# Fitting a minibinder to a SnoaL-like protein

The surface this binder covers has three parts: an exposed strand ending at Leu149, a helical patch from Pro130 to Phe137, and a pocket lined by Tyr40, Phe45, Pro66 and Val102. All belong to the target, a SnoaL-like domain-containing protein from Actinomycetes. Every structure and outcome here is computed by prediction, not measured in an assay.

Target: MALTHQDRIDITDLVNGHGHLVDGGELDRLDELFTPDVTYDLHDFGRGELVGIAALRAAVEGAAGPVGHHVTNIVITEVDGASAAVRSKGIGVNADGTAGSVTYQDTVTHGPDGWRIIHRKVIGRRKPGPREVLERFGYSISDFSISIL

Starting binder, 64 residues: MKNRNGKWRRTTYEVQIKSVEEALEIIKELPDPKLENMEILIELIREGDKLFLKIIVDEPNRIY

Structure prediction before any mutation:
């Protein structure tokens, strides 16, 4: 089945909803955007992945922002049946006035209650960090430590 | 010790390097902490004939 025009509108609203719910503190409504078993892939940030809405909600509650999540450049590609790939750009506005840029690579699926994000990969658009620099000099960084401050 | 209410993370990298000159080349390639909203501490550690570069990065835990 091909995506209808209504499907494309609904998927666009879905992706647009993320910043509204997160920024508005409406974290109890995240199941309107994500499947219960969503994977939120943060490997590009060195944080592995979050599995499930409870893990995502907890991570958002513990985050240092951004205070504004904005999505643009939404491109929807039909995958197969009741699923689509959605590529978009995210702009995070921080409380100190700085901004970050990411690419969202989403898989959305149509379920009993409509369209939901089942997989989101977040790719940072930033200069290479220390890991990438060390790898460029020929070092294999398999041993590092992370602690929470 | 800074209190960040659990909203920052520290990542520590340590590698054995060949020379001080190599350390300087690596350091030149690191992101500017003022521009990237991070804090970087660099330690050059000599142990006998071995030289280690330790890079400690503190940054906010942001979820996009």
């Amino acid at each position: 089945m091909a995506l209808t025009h209504q499907d494309r509108i609904d998927i666009t609203d879905l992706v647009n909803g993320h910043g509204h719910l997160v920024d508005g503190g409406e974290l109890d409504r995240l199941d309107e955007l994500f499947t219960p078993d969503v994977t939120y892939d943060l490997h590009d940030f060195g944080r592995g992945e979050l599995v499930g809405i409870a893990a995502l909600r907890a991570a958002v509650e513990g985050a240092a922002g951004p205070v504004g999540h904005h999505v643009t450049n939404i491109v929807i590609t039909e995958v197969d049946g009741a699923s689509a790939a959605v590529r978009s750009k995210g702009i995070g506005v921080n409380a100190d006035g700085t901004a970050g840029s990411v690419t969202y690579q989403d898989t959305v699926t149509h379920g009993p209650d409509g369209w939901r994000i089942i997989h989101r990969k977040v790719i940072g658009r930033r200069k290479p960090g220390p890991r990438e620099v060390l790898e460029r000099f020929g070092y294999s960084i398999s041993d590092f430590s992370i602690s929470i401050l | 010790m800074k209190n960040r209410n659990g909203k920052w993370r520290r990542t520590t990298y340590e590698v054995q390097i060949k020379s001080v000159e190599e350390a300087l080349e690596i350091i030149k390639e690191l992101p500017d902490p003022k521009l990237e909203n991070m804090e970087i501490l660099i330690e050059l550690i000599r142990e006998g004939d071995k030289l280690f570069l330790k890079i400690i990065v503190d940054e906010p835990n942001r979820i996009y």

Each variant makes its substitutions in the template, the best binder so far, and is compared with it.

## The binder's tail and first strand

In the binder's tail, Arg62 hydrogen-bonds to target Asn94, Ile63 rests against target Ala59 and Ala63, and Tyr64 occupies the pocket. Does R62Q/I63Y/Y64Q tend to improve or spoil predicted binding? It spoils it badly, leaving no reliable placement. Losing the pocket's aromatic ring or crowding position 63 could be responsible.

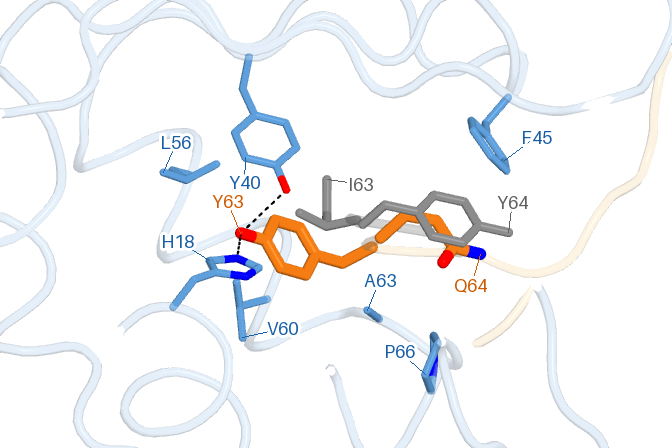
I63Y and Y64Q near target Tyr40, Phe45 and Pro66, with old side chains gray, new ones orange and target residues blue. These views use one predicted model apiece and draw its polar contacts as dashes; the text goes by what most predictions agree on, which may be fewer bonds.

E14V/E22L/R62Y replaces binder Glu14, which has no steady contact, Glu22, which bonds to target Tyr139, and Arg62. Is modelled binding tighter, looser or the same? Tighter, and this becomes the template. Val14 makes a backbone bond with target Asp143, Leu22 meets target Phe137, and Tyr62 lies along target Ala64 to Pro66. Added nonpolar contact may help, though no substitution can be credited alone.

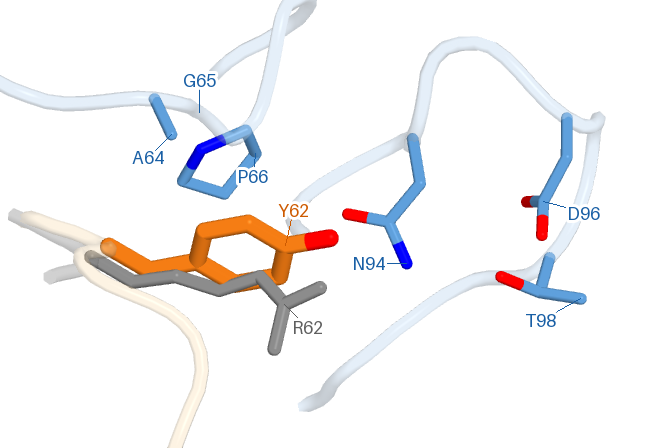
R62Y beside target Ala64, Gly65, Pro66 and Asn94.

Binder Val14 bonds through its backbone, while Ile63 and Tyr64 sit at the pocket. Does V14I/I63A/Y64V represent a predicted improvement? No, a large regression. Ala63 only grazes the target, and Val64 shifts to target Tyr40, Leu56 and Val60. The smaller pair probably cannot hold the tail in place.

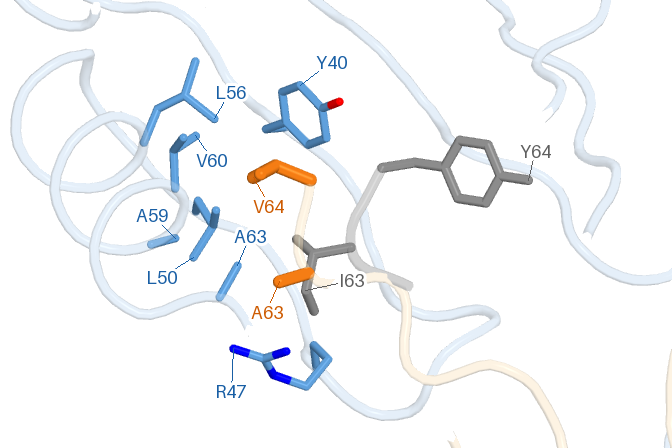
Y64V and I63A near target Tyr40, Leu56 and Val60, with the old binder laid onto the new pose.

Binder Lys2 brushes target Leu149, Arg10 pairs with target Ser147 through its backbone, and Ile55 touches target Leu134. Is K2I/R10K/I55R expected to give the target a stronger partner? No, a far weaker one, with no dependable pose. Lysine could keep the backbone pairing, so burying arginine against a leucine seems the likelier problem.

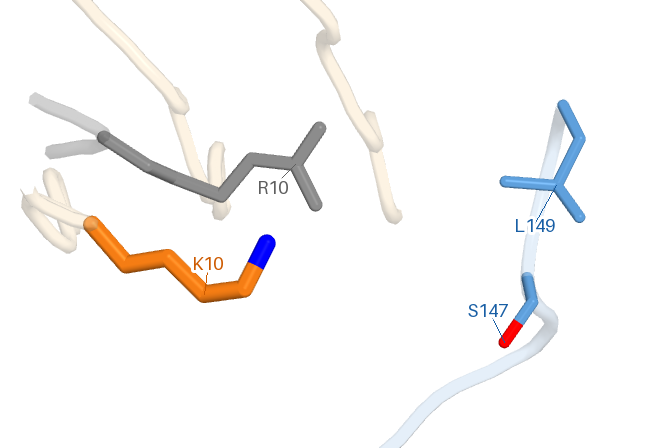
R10K beside target Ser147 and Leu149.

Binder Arg9 lies against target Arg47, Ile17 grazes target Tyr139, and Ile63 touches target Arg47, Ala59 and Ala63. Is R9I/I17V/I63V harmful or helpful? Helpful, the prediction says, and it becomes the template. Ile9 contacts target Gly46, Arg47 and Ile148, Val17 changes little, and Val63 adds target Leu42 while keeping its backbone bonds. Relief from two neighboring positive charges plausibly contributes.

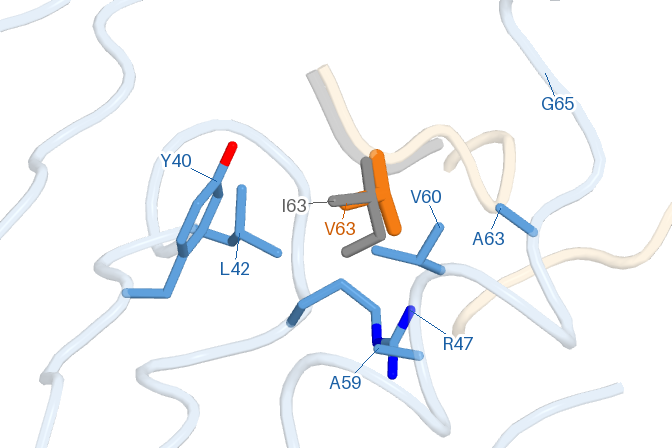
I63V among target Leu42, Ala59, Ala63 and Gly65.

## The strand pairing and outlying positions

Binder Asn5 and Leu35 have no steady target contact, and Thr12 pairs with target Ser145. Does N5D/T12I/L35A improve predicted affinity? No, it holds steady, and the template stays. Asp5 just reaches target Leu149, Ala35 stays clear, and Ile12 keeps the pairing, which uses only backbone atoms.

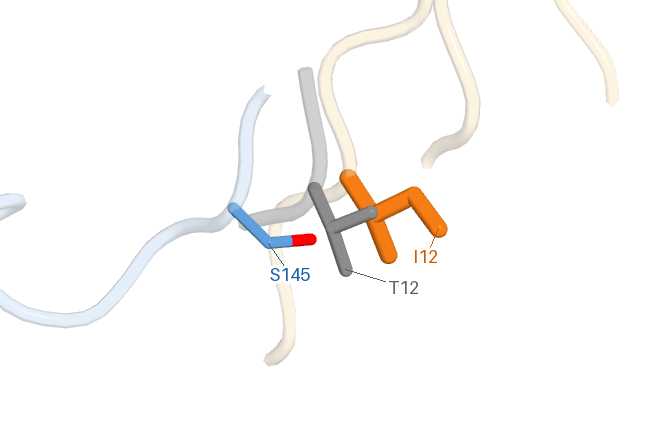
T12I opposite target Ser145.

N5D/T12I/I56T repeats two of those substitutions and replaces binder Ile56, which also lacks a steady contact. Does it tend to improve or spoil modelled binding? It seems to do neither. Thr56 stays off the target and the pairing again survives, so these side chains appear to matter little.

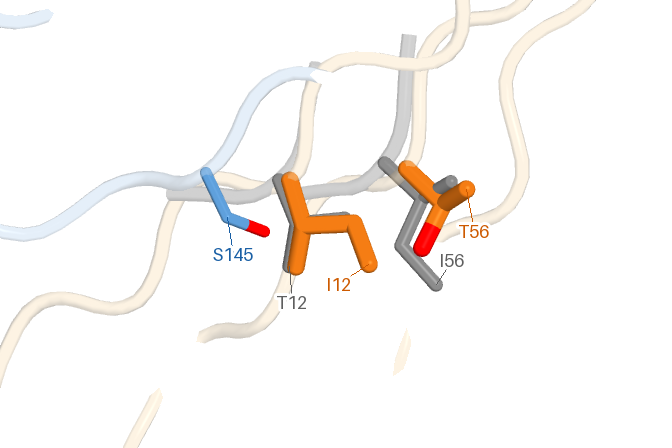
T12I and I56T, with target Ser145 drawn.

## The pocket, its rim and the helical patch

Binder Arg4 touches target Leu149, Leu30 covers target Pro130 and Val133, and Tyr64 occupies the pocket. What is the computed verdict on R4Q/L30F/Y64E: tighter, looser or the same? Much looser, with no trustworthy placement. A carboxylate should suit the largely nonpolar pocket poorly, and phenylalanine may crowd the patch.

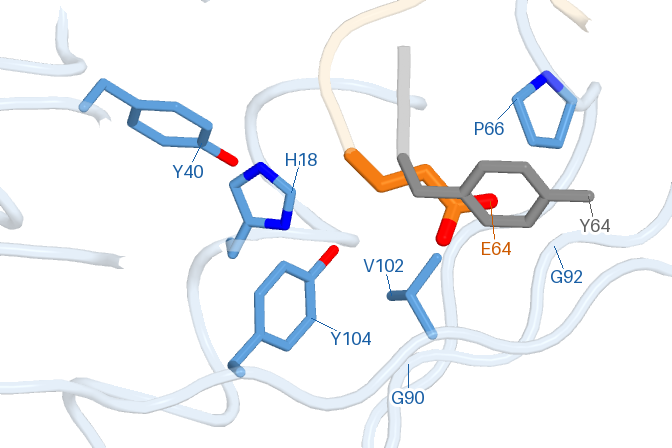
Y64E among target Tyr40, Pro66, Val102 and Tyr104.

Binder Met38 grazes target Arg125 and Pro130, Asp58 grazes target Leu149, and Tyr62 lines the pocket's rim. Is M38P/D58E/Y62F a predicted improvement? No, a regression. Pro38 loses contact, Glu58 leans on target Leu149, and Phe62 keeps the rim contacts. Binder Glu59 loses its salt bridge to target Arg125, but the contacts offer no clear explanation.

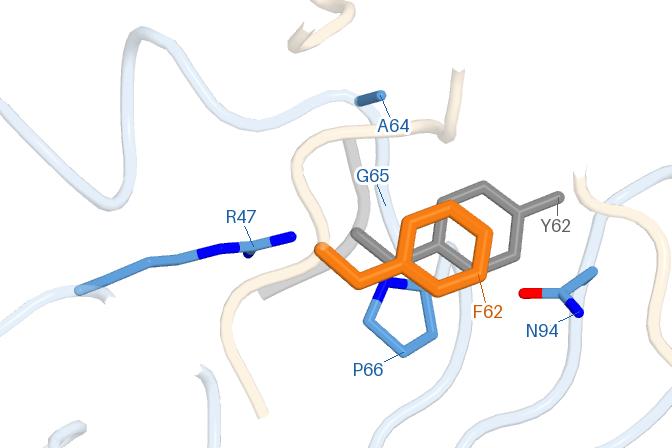
Y62F beside target Arg47, Pro66 and Asn94.

R4N/I9L/V57L replaces binder Arg4 at target Leu149, Ile9 at target Gly46, Arg47 and Ile148, and Val57 at target Pro130. Does the model find a stronger partner? No, an equivalent one. Asn4 makes less contact, Leu9 retains only target Arg47, and Leu57 still meets the proline. Similar nonpolar side chains seem acceptable at 9 and 57.

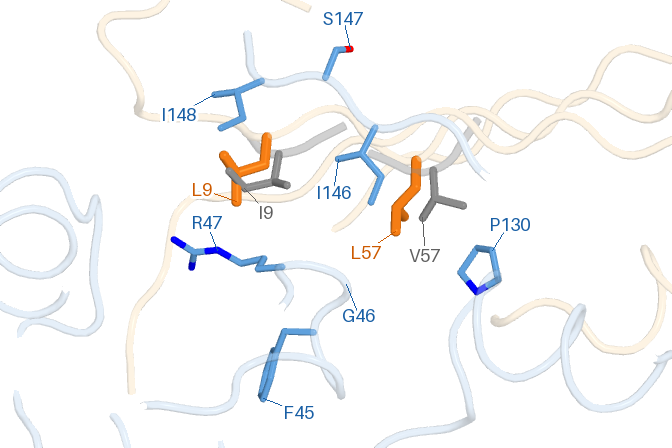
I9L and V57L near target Arg47, Pro130 and Ile148.

Binder Met1 has no steady contact, Arg4 touches target Leu149, and Tyr62 follows target Ala64 to Pro66. Is M1L/R4K/Y62Q harmful or helpful in the prediction? Neither, apparently. Leu1 stays free, Lys4 keeps its contact, and Gln62 hydrogen-bonds to target Asn94, so position 62 evidently needs no ring. The Glu59 salt bridge disappears here too, suggesting it is dispensable.

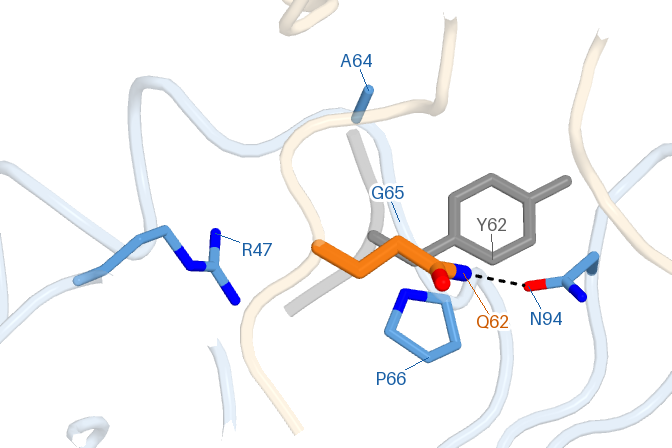
Y62Q beside target Gly65, Pro66 and Asn94.

Binder Leu30 covers target Pro130 and Val133, Asn61 bonds to target Arg47, Gly62 and Ala64, and Val63 touches target Leu42. Does L30E/N61G/V63I improve expected affinity? No, it drops sharply, and no pose is convincing. Earlier templates accommodated Ile63, so suspicion falls on a charge against the nonpolar patch, or on a glycine that loosens the tail.

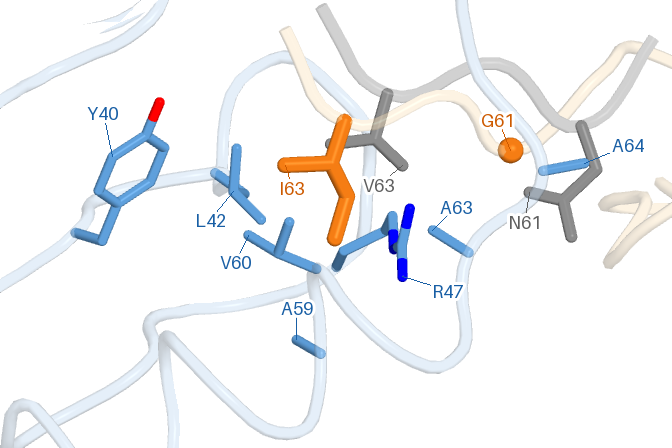
V63I and N61G near target Leu42, Arg47 and Ala64.

Binder Thr12 pairs with target Ser145, Tyr13 rests against target Pro130, Arg131, Leu134 and Phe144, and Tyr64 fills the pocket. Does T12I/Y13D/Y64V tend to improve or spoil predicted binding? It spoils it severely, and the binder finds no reliable position. Since Ile12 was tolerated before, losing one or both tyrosines is the probable cause.

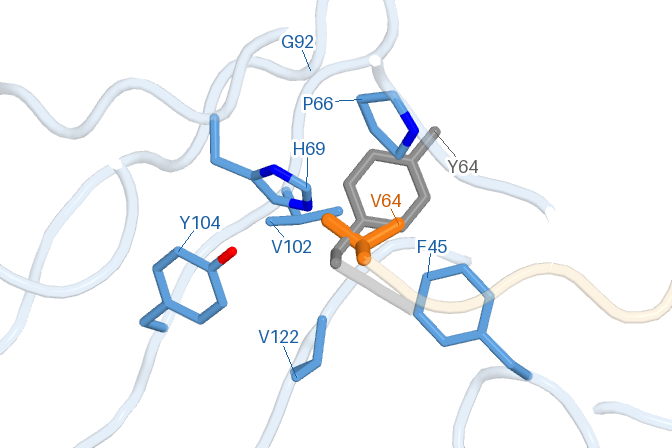
Y64V among target Phe45, Pro66, Val102 and Tyr104.

## The helical patch and the surface around target Arg47

Binder Ile9 touches target Arg47, Leu22 meets target Phe137, and Leu30 covers target Pro130 and Val133. Is computed binding tighter, looser or the same with I9L/L22M/L30D? Far looser. Leu9 makes only faint contact, Met22 moves to target Tyr139, and Asp30 forms a salt bridge with target Lys127. That ion pair seems a poor trade for nonpolar cover, as Leu9 was tolerated earlier and methionine is a mild change.

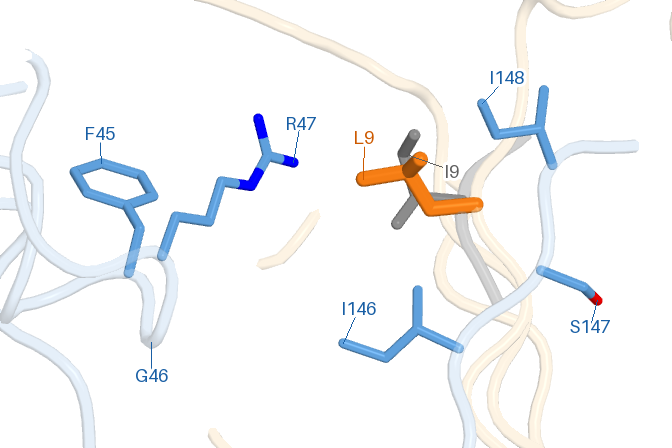
I9L near target Arg47, Ser147 and Ile148.

Binder Gln16 makes a backbone bond to target Tyr139, Leu22 touches target Phe137, and Tyr62 lines the rim. Is Q16E/L22E/Y62R an improvement in the model? No, a large regression. Glu16 keeps its bond, while Glu22 and Arg62 recover their original bonds to target Tyr139 and Asn94. These polar contacts may not make up for the lost nonpolar ones.

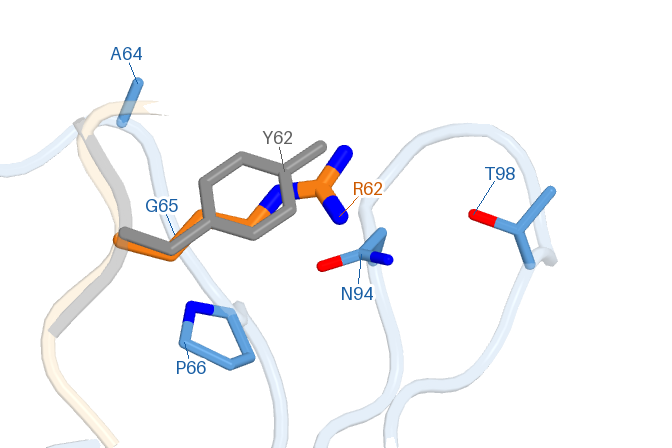
Y62R beside target Gly65, Pro66 and Asn94.

I9R/T12I/L22E replaces binder Ile9 at target Arg47, Thr12 opposite target Ser145, and Leu22 at target Phe137. Is this predicted to be a stronger partner? No, a much weaker one. Arg9 again faces a like charge, Glu22 returns to target Tyr139, and Ile12 loses the strand pairing. Ile12 kept that pairing in two earlier variants, so the restored charges are the likelier culprits.

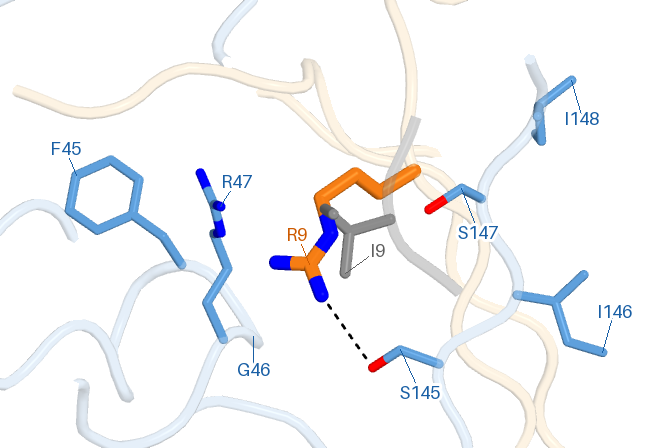
I9R near target Gly46, Arg47 and Ile148.

## What this target wants

The best design combines E14V/E22L/R62Y with R9I/I17V/I63V. It is predicted to bind far better than the starting binder, with a confidently modelled interface.

Final binder: MKNRNGKWIRTTYVVQVKSVELALEIIKELPDPKLENMEILIELIREGDKLFLKIIVDEPNYVY

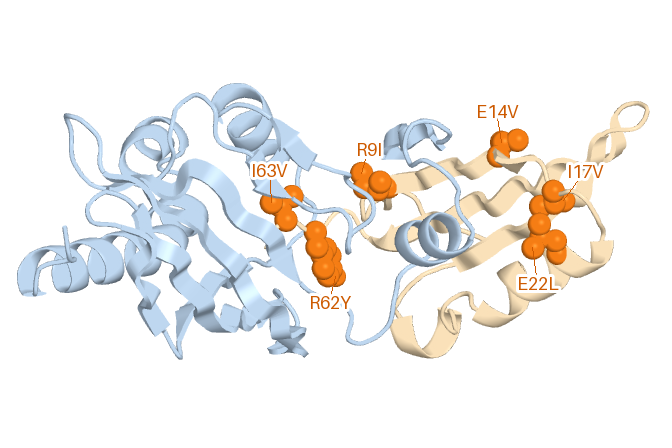
The final complex, with the target pale blue, the binder pale orange and side chains that differ from the start as orange spheres.

The predictions favor a binder strand whose positions 8, 10 and 12 pair with target Leu149, Ser147 and Ser145. Beside it, position 9 suits isoleucine or leucine against target Arg47. On the helical patch, they favor Tyr13, Leu22, Leu30 and Ile55, supported by a nonpolar side chain at 57.

In the binder's tail, they favor Asn61 for its hydrogen bonds, tyrosine or glutamine at 62, a branched aliphatic side chain such as valine at 63, and tyrosine at 64 to fill the pocket. Every variant replacing Tyr64 or Leu30 fares far worse, although each carries other substitutions too.

The predictions argue against a positive charge facing target Arg47, charged side chains at binder positions 13, 22, 30 and 55, and small or charged replacements for Tyr64. Outlying binder positions such as 1, 5, 35 and 56 appear to leave room for change.